User: The target is a lipocalin-like domain-containing protein from Chitinophaga: MKKLMTSFLALTILAFVSCKKDHDDVPTPAGIAGTYTLYEVEQYNPPSTHALPNDEGEHGKLIVTVSSETAAKVQLLLYKNDQKEADETFDCKIGKDADGDIFLTTVDDNKNAAYFFDNEVDFYAVPGFRLGDRK

The starting antibody Fv, numbered sequentially along each chain: VH: EVKLVESGGGLGQPGGSLRLSCATSGFTLSFNTMNWARQPPGKALEWLGFIRNYYGEDTTEYSASVKGRFTISRDNSQGILYLQMNTLRAEDSATYYCARNRRRSIAYWGQGTSVTVSS VL: DVLMTQTPLSLPVSLGDQASISCRFSQSLLQSSGNNYIEWYLQKSGQSPKLLIYKASNRASGVPDRFSGSGSGTDFTLKISRVEAEDLGVYYCFQQTHRPYTFGGGTKLEIK

Co-folded model of the target and the binder:
Amino acid sequence: MKKLMTSFLALTILAFVSCKKDHDDVPTPAGIAGTYTLYEVEQYNPPSTHALPNDEGEHGKLIVTVSSETAAKVQLLLYKNDQKEADETFDCKIGKDADGDIFLTTVDDNKNAAYFFDNEVDFYAVPGFRLGDRK
Amino acid sequence: EVKLVESGGGLGQPGGSLRLSCATSGFTLSFNTMNWARQPPGKALEWLGFIRNYYGEDTTEYSASVKGRFTISRDNSQGILYLQMNTLRAEDSATYYCARNRRRSIAYWGQGTSVTVSS
Amino acid sequence: DVLMTQTPLSLPVSLGDQASISCRFSQSLLQSSGNNYIEWYLQKSGQSPKLLIYKASNRASGVPDRFSGSGSGTDFTLKISRVEAEDLGVYYCFQQTHRPYTFGGGTKLEIK
């Protein structure tokens, strides 16, 4: 199992589901909605980085849906070949950082789960890993 | 306004140590990947390493030139980034910069602090 | 590790000229994201670096449109369509596709 986030096996992902609203100005949440393809998995300890898709048929995606100006849902889908290895959903609040960039926080523990930049998202809701994704 | 101010530079001895500080304001330090870079007088910039944001568990990576000798750390509650420089060498003489990522690029730079290691 | 070459080392120009600076790499900077993680910086004398271009071609906030970046894979170019006095200084490319991250050797843009 752990080998697969080192090797793509399903983890117990402690992401939770919920939404909060509010806010305010700018950029529209619709701009973050979409399907993002995983292109990179980074492990922090021990440090490693792996490109996706790979020769072993591992690949994945994030599906970001926006339900309001303050609420989004992220679905993480991981595959090996045609077999779905993980399907996890994260309910998130939409926020803006000091630069005005959009980020998501998980509702259950208020931890930042995602940062959006250009056509990419860095996804942090899998403990010990960063997922690089693009649409 | 995002601000980065380095301090702690000065004269060091070969084999000795110095600790550089980077006072930050206008952003939440713990949410940000932070870098150190240096520039010897009249030479090119050199990336030294980074410390990941707290979702990256404050883990660090270094260039080969400083790995094992330098350590990046931070105090998120005080908003201060540190570079601990051990086993100093003459080639460590440079202006040292702290820098903040935005959108996977190094977008904000401090003004630098000078370190001179006598030979 | 990734080897890189930035050329030229010195680029003498007259004001109003076009200028072109090149960086070449021993390994592709293109990831499966479709992006090349290369940046361009300007450092004026006595100042810290200032970000001009990120992801090969995106201008950073406040950067004039006379600056443009191009390229993919192993070869990248920064162009200045009409050099102004404020553009003089040393230009660096920087890659962060591969660890360790590396700067180019620099190109000094100066009046001939």

All structures and effects on binding here are computed, not measured.

In the first round, is heavy Arg102→Tyr/light Ser33→Pro predicted to be favourable? Arg102, in CDR-H3, forms salt bridges with target Asp99 and Asp101; Ser33, in CDR-L1, contacts target Tyr39 and Arg134.

Advisor: No, it is predicted to be unfavourable. Tyr102 hydrogen-bonds to Asp101 but loses both salt bridges, and Pro33 leaves Tyr39. Removing a positive charge beside two aspartates is a plausible cost, though either substitution could contribute.

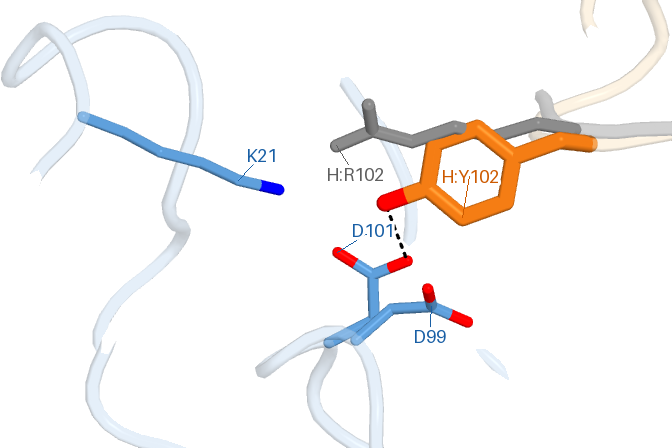
Heavy Arg102→Tyr near target Asp99 and Asp101, with the old side chain gray, the new one orange and target residues blue. Throughout, dashed lines are the polar contacts of just the one model drawn; the text counts only contacts that most of the models share.

User: Does heavy Gly56→Phe/light Ser33→Trp give better predicted affinity? Gly56, in CDR-H2, grazes target Tyr44, while Ser33 rests on target Tyr39.

Advisor: No, poorer predicted affinity. Phe56 lies against target Glu42, Tyr44, Tyr124 and Arg130, and Trp33 against Tyr39 and Arg134. Heavy Arg52 loses Tyr44, so the added bulk may displace existing contacts.

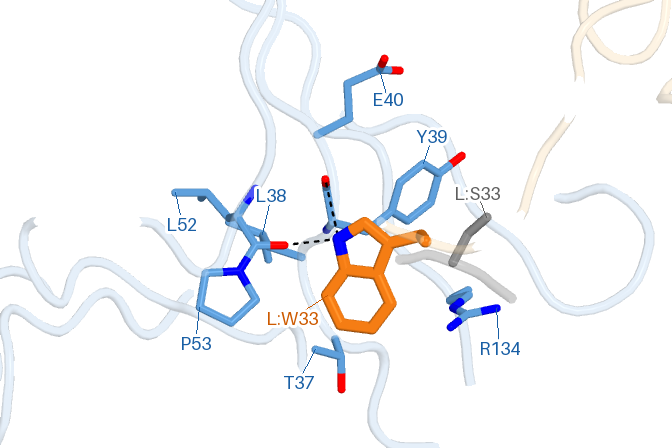
Light Ser33→Trp near target Tyr39 and Arg134.

User: Does light Ser32→Asn/Ser33→Gln strengthen the modelled hold? Ser32 hydrogen-bonds to the backbone of target Tyr39, which Ser33 also touches.

Advisor: No, predicted binding stays roughly where it was. Both leave Tyr39, but Asn32 reaches target Ala51, Leu52 and Pro53, perhaps an even trade. The starting design remains the running best.

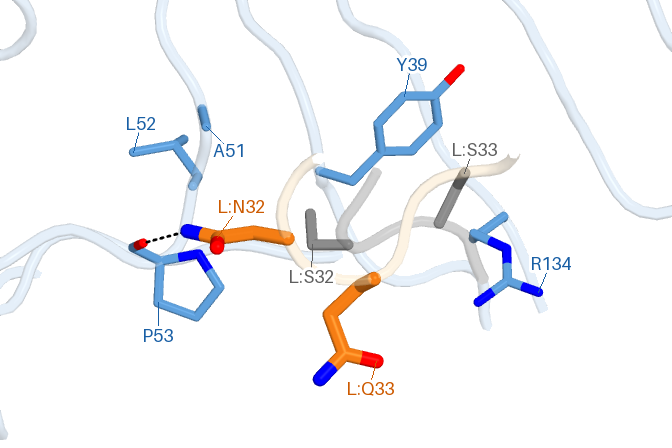
Light Ser32→Asn/Ser33→Gln near target Tyr39, Leu52 and Pro53.

User: Is light Tyr54→Asn favourable? This framework tyrosine only brushes target Asp118.

Advisor: It is predicted to be neutral and is not kept. Asn54 makes no lasting contact, and the ring probably contributed little.

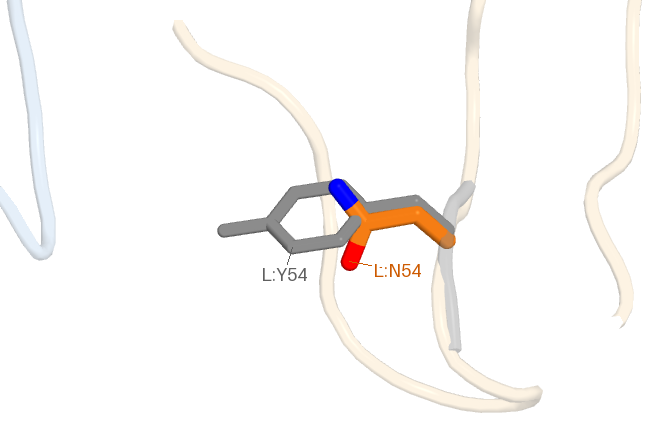
Light Tyr54→Asn, with no target residue close enough to draw.

User: Does light Gln31→Asp/Ser32→Gly improve affinity over the running best? Gln31 skims target Tyr39 and Glu40; Ser32 bonds to Tyr39's backbone.

Advisor: Yes, predicted affinity is better, and this becomes the running best. Gly32's backbone bonds to target Arg134, and heavy Arg104 gains a salt bridge with target Glu120, which light Lys55 loses. Asp31 sits near the like-charged Glu40, so the contacts do not readily explain the gain.

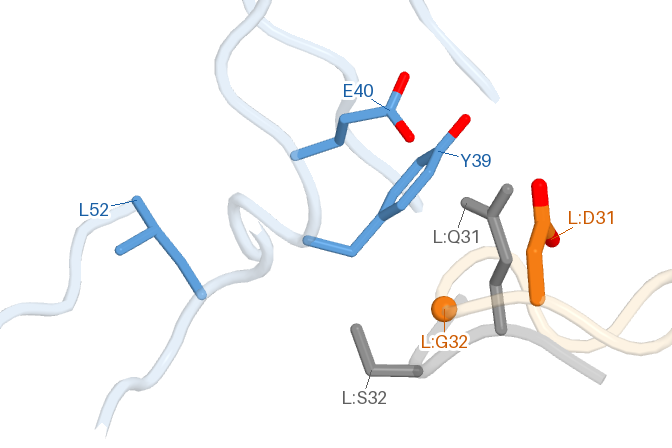
Light Gln31→Asp/Ser32→Gly near target Tyr39 and Glu40.

User: Does heavy Arg102→Asn/light Asn58→Glu strengthen binding? Arg102 pairs with target Asp99 and Asp101; Asn58, in CDR-L2, has no stable contact.

Advisor: No, predicted binding gets much weaker. Asn102 hardly reaches Asp99, and Glu58 stays out of contact. The lost salt bridges are the likelier cause, though adding negative charge against an acidic surface may also hurt.

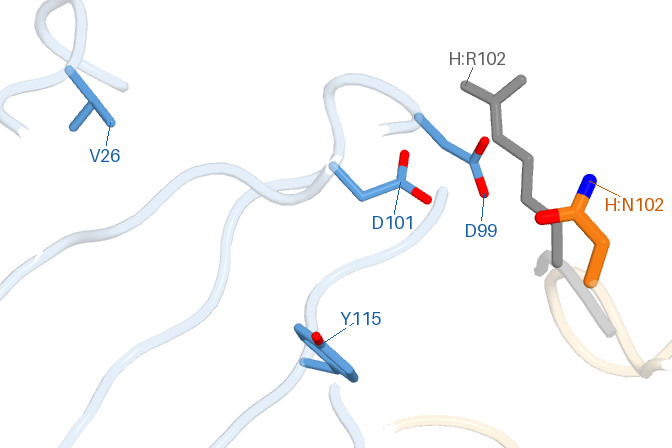
Heavy Arg102→Asn near target Asp99 and Asp101.

User: Is heavy Gly56→Leu/Tyr108→Phe a favourable change? Gly56 grazes target Tyr44 and Tyr124, and Tyr108, in CDR-H3, hydrogen-bonds to target Asp99.

Advisor: No, the prediction is unfavourable. Phe108 lacks the hydroxyl for that bond. Leu56 meets target Arg130, while heavy Glu57 loses its bond to the backbone of target Gly128, again suggesting that a side chain at 56 disturbs its neighbours.

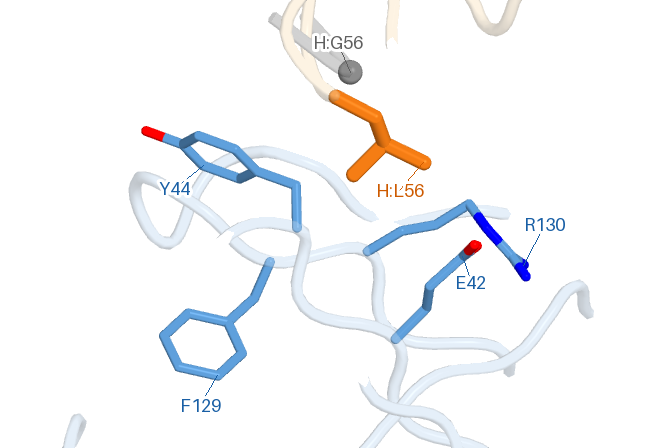
Heavy Gly56→Leu near target Tyr44 and Arg130.

User: Does heavy Tyr54→Leu/Arg104→Trp give better affinity? Tyr54, in CDR-H2, has no steady contact; Arg104, in CDR-H3, engages target Tyr39, Phe117 and Glu120, close to Arg130.

Advisor: No, predicted affinity is far poorer. The binder cannot be placed reliably, so its new contacts are unknown. Tryptophan may fit poorly where arginine paired with an acid, but that is conjecture.

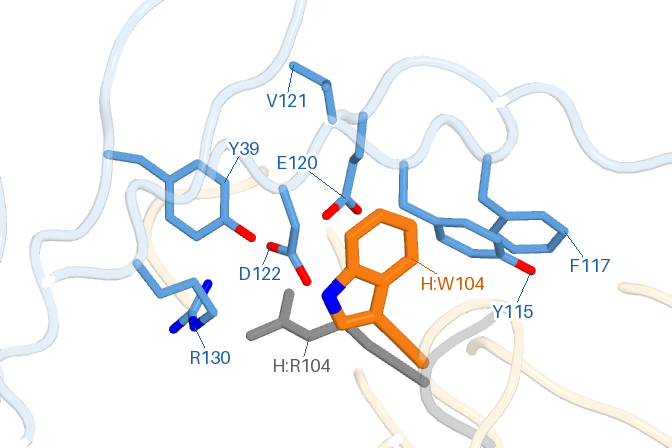
Heavy Arg104→Trp near target Phe117 and Glu120.

User: Does heavy Phe27→Tyr/light Arg99→Thr tighten the hold? Phe27, in CDR-H1, brushes target Ala98; Arg99, in CDR-L3, forms a salt bridge with target Glu42.

Advisor: No, modelled binding weakens sharply. Tyr27 still only brushes Ala98, but Thr99 loses Glu42, and heavy Glu57 and Thr59 come off target Tyr44. The salt bridge may anchor that whole patch.

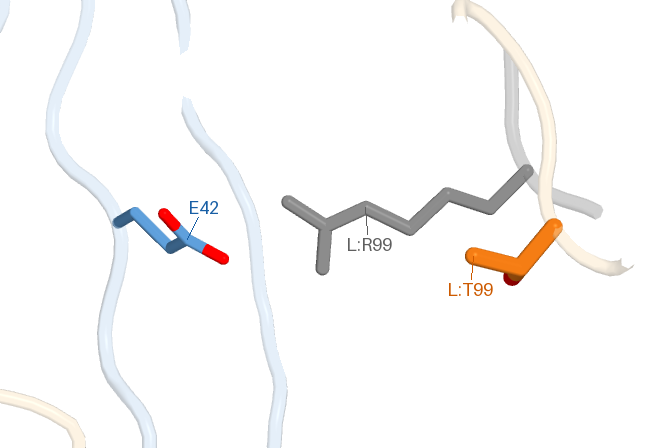
Light Arg99→Thr near target Glu42.

User: Is heavy Tyr55→Phe favourable? This CDR-H2 ring lies against target Asn112 and Tyr124.

Advisor: It is predicted to be neither favourable nor harmful, and is set aside. Phe55 keeps both contacts and adds target Tyr115, so the hydroxyl seems dispensable.

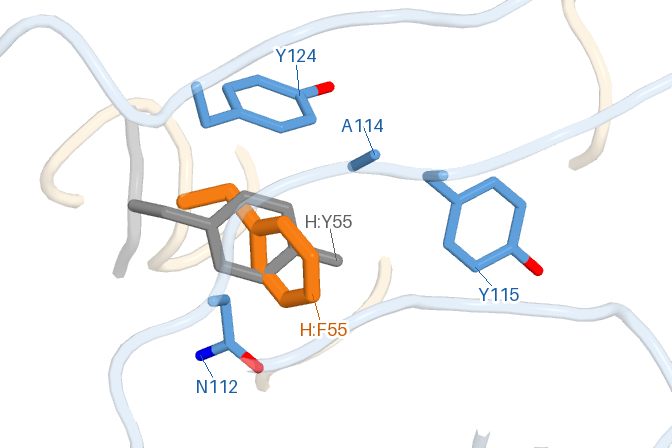
Heavy Tyr55→Phe near target Asn112, Tyr115 and Tyr124.

User: Does heavy Arg100→Asn raise affinity? Arg100, in CDR-H3, forms a salt bridge with target Asp99.

Advisor: No, predicted affinity is poorer. The shorter, neutral Asn100 loses Asp99, as does heavy Tyr108. Heavy Arg102 picks up target Asp97 and Tyr115, apparently too little to compensate. This lone substitution suggests the acidic loop favours a positive partner here.

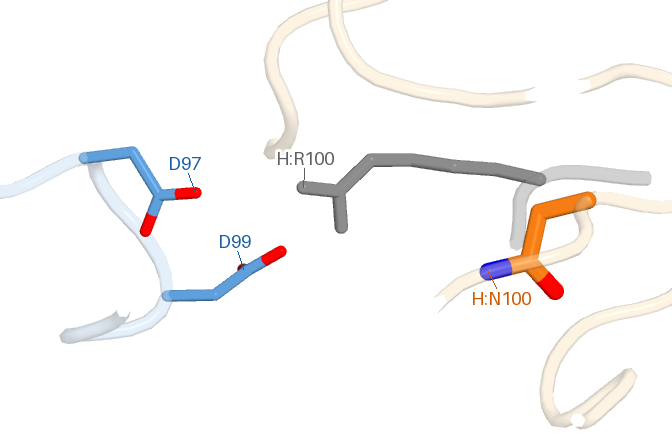
Heavy Arg100→Asn near target Asp97 and Asp99.

User: Does heavy Tyr55→Phe/light Asp31→Arg strengthen binding? Tyr55 contacts target Asn112 and Tyr124, and Asp31 sits near target Glu40.

Advisor: Yes, it strengthens predicted binding and becomes the running best. Phe55 keeps its contacts and adds a backbone hydrogen bond to target Tyr44. Arg31 turns repulsion into a salt bridge with Glu40, despite nearby target Arg130. Since Phe55 alone was neutral, the charge reversal probably drives the gain.

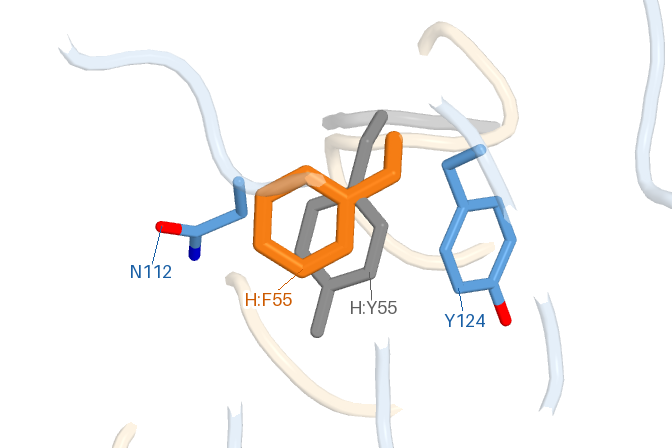
Heavy Tyr55→Phe near target Asn112 and Tyr124.

User: Is heavy Tyr54→Thr favourable? The tyrosine makes no consistent contact with the target.

Advisor: Yes, it is predicted to be favourable and is carried forward. Thr54 only grazes target Asn112, but neighbouring Phe55 now also reaches target Phe103, Ala114 and Tyr115, while heavy Asn53 loses its bond to target Tyr124. The smaller residue may let Phe55 settle against these mostly aromatic strand residues.

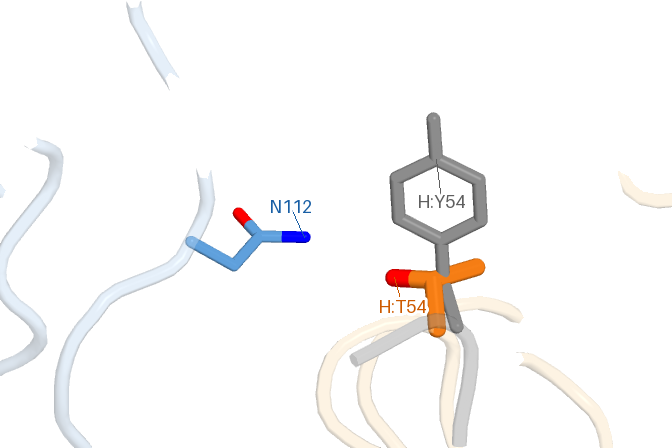
Heavy Tyr54→Thr near target Asn112.

User: Does heavy Asn53→Asp/light Tyr37→Asn beat the running best on affinity? Asn53, in CDR-H2, skims target Tyr124; Tyr37, in CDR-L1, hydrogen-bonds to target Glu120.

Advisor: No, computed affinity is much poorer. Asp53 still skims Tyr124, Asn37 loses Glu120, and the binder shifts, pulling heavy Phe55 off target Phe103 and Ala114. The lost bond or the added negative charge could be responsible.

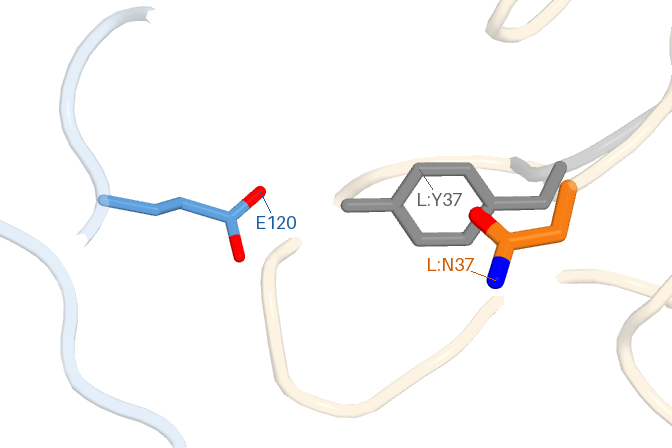
Light Tyr37→Asn near target Glu120.

User: Does heavy Arg103→His/Arg104→Tyr strengthen the hold? Both CDR-H3 arginines lie against target Phe117; Arg103 pairs with target Asp118, and Arg104 with Glu120 and Asp122.

Advisor: No, predicted binding stays about level, and the pair is not kept. Both rings retain Phe117, His103 bonds to target Asp101, and Tyr104 bonds to Asp122. These contacts, plus relief of repulsion from target Arg130, may offset the lost salt bridges.

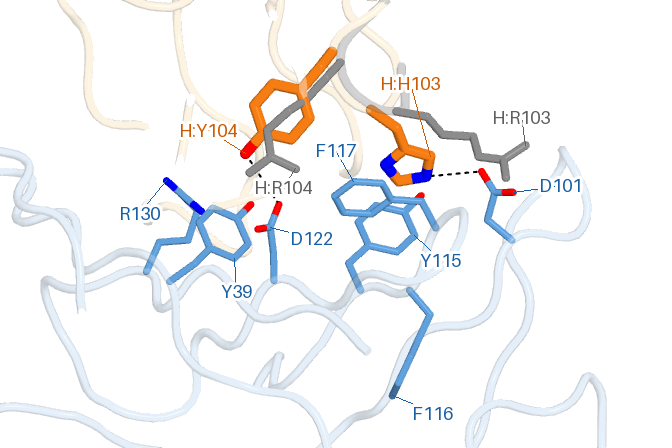
Heavy Arg103→His/Arg104→Tyr near target Asp101, Phe117 and Asp122.

User: Is heavy Phe31→Tyr/light Ser61→Ala favourable? Phe31, in CDR-H1, rests on target Asp97 and Phe103; Ser61, in CDR-L2, has no stable contact.

Advisor: The prediction is neutral, so the running best stands. Tyr31 keeps both contacts and adds target Tyr115, while Ala61 stays clear. Either ring seems to serve at heavy 31.

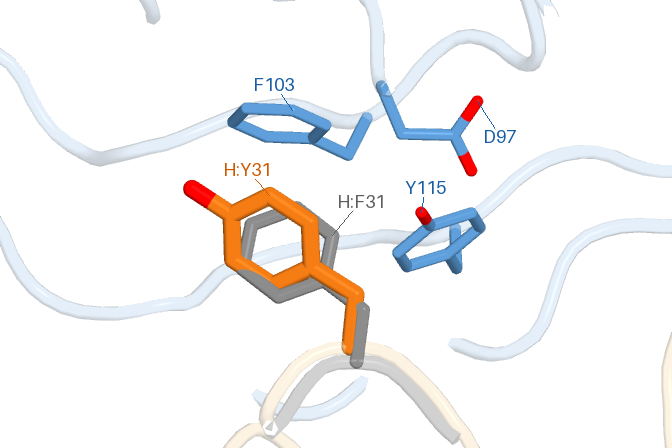
Heavy Phe31→Tyr near target Asp97, Phe103 and Tyr115.

User: Does heavy Gly56→Tyr/Arg104→Tyr give better affinity? Gly56 grazes target Tyr44 and Tyr124; Arg104 contacts target Phe117, Glu120 and Asp122.

Advisor: No, predicted affinity is far poorer. Tyr104 again contacts Phe117 and Asp122. Tyr56 bonds to target Glu42 and Arg130, but heavy Arg52 loses Tyr44. Tyr104 was tolerated alongside His103, so suspicion falls on crowding at 56, without isolating it.

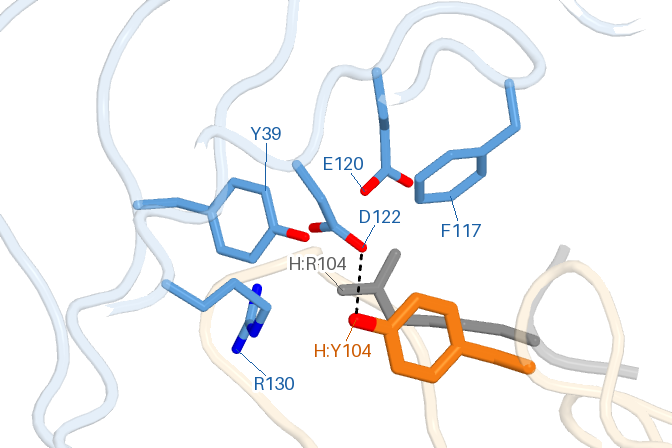
Heavy Arg104→Tyr near target Phe117, Glu120 and Asp122.

User: Which design is best overall, and what does this target want?

Advisor: The best carries heavy Tyr54→Thr/Tyr55→Phe and light Gln31→Arg/Ser32→Gly. It is predicted to bind far better than the start, with a confidently modelled interface: VH: EVKLVESGGGLGQPGGSLRLSCATSGFTLSFNTMNWARQPPGKALEWLGFIRNTFGEDTTEYSASVKGRFTISRDNSQGILYLQMNTLRAEDSATYYCARNRRRSIAYWGQGTSVTVSS VL: DVLMTQTPLSLPVSLGDQASISCRFSQSLLRGSGNNYIEWYLQKSGQSPKLLIYKASNRASGVPDRFSGSGSGTDFTLKISRVEAEDLGVYYCFQQTHRPYTFGGGTKLEIK

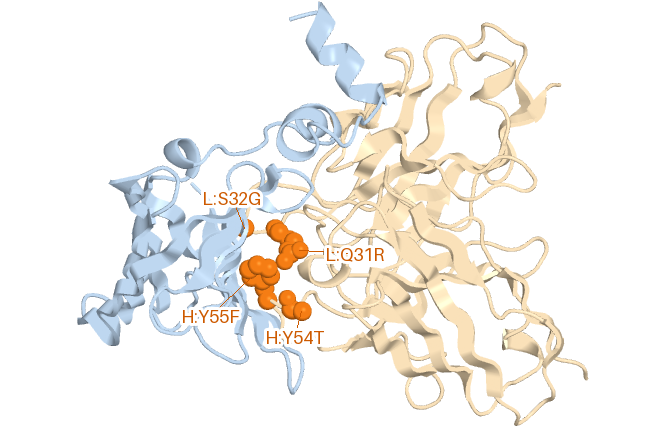
The final complex, with the target pale blue, the binder pale orange and side chains that differ from the start as orange spheres.

The predictions favour positive side chains facing the target's acids: heavy Arg100 and Arg102 at the loop around Asp99, heavy Arg52 and light Arg99 at Glu42, and light Arg31 at Glu40. Heavy 103 and 104 need not both be arginines, since histidine and tyrosine together also cover target Phe117 and bond to nearby acids. Light Tyr37 supplies a hydrogen bond to target Glu120.

They also favour aromatic rings at heavy 31 and 55 against the target patch around Phe103, with the smaller threonine at heavy 54.

They argue against removing the arginines at heavy 100, heavy 102 or light 99, shortening light Tyr37, or replacing heavy Gly56 with something bulky, however many contacts it adds. Of these warnings, only the one for heavy 100 rests on a substitution tested alone.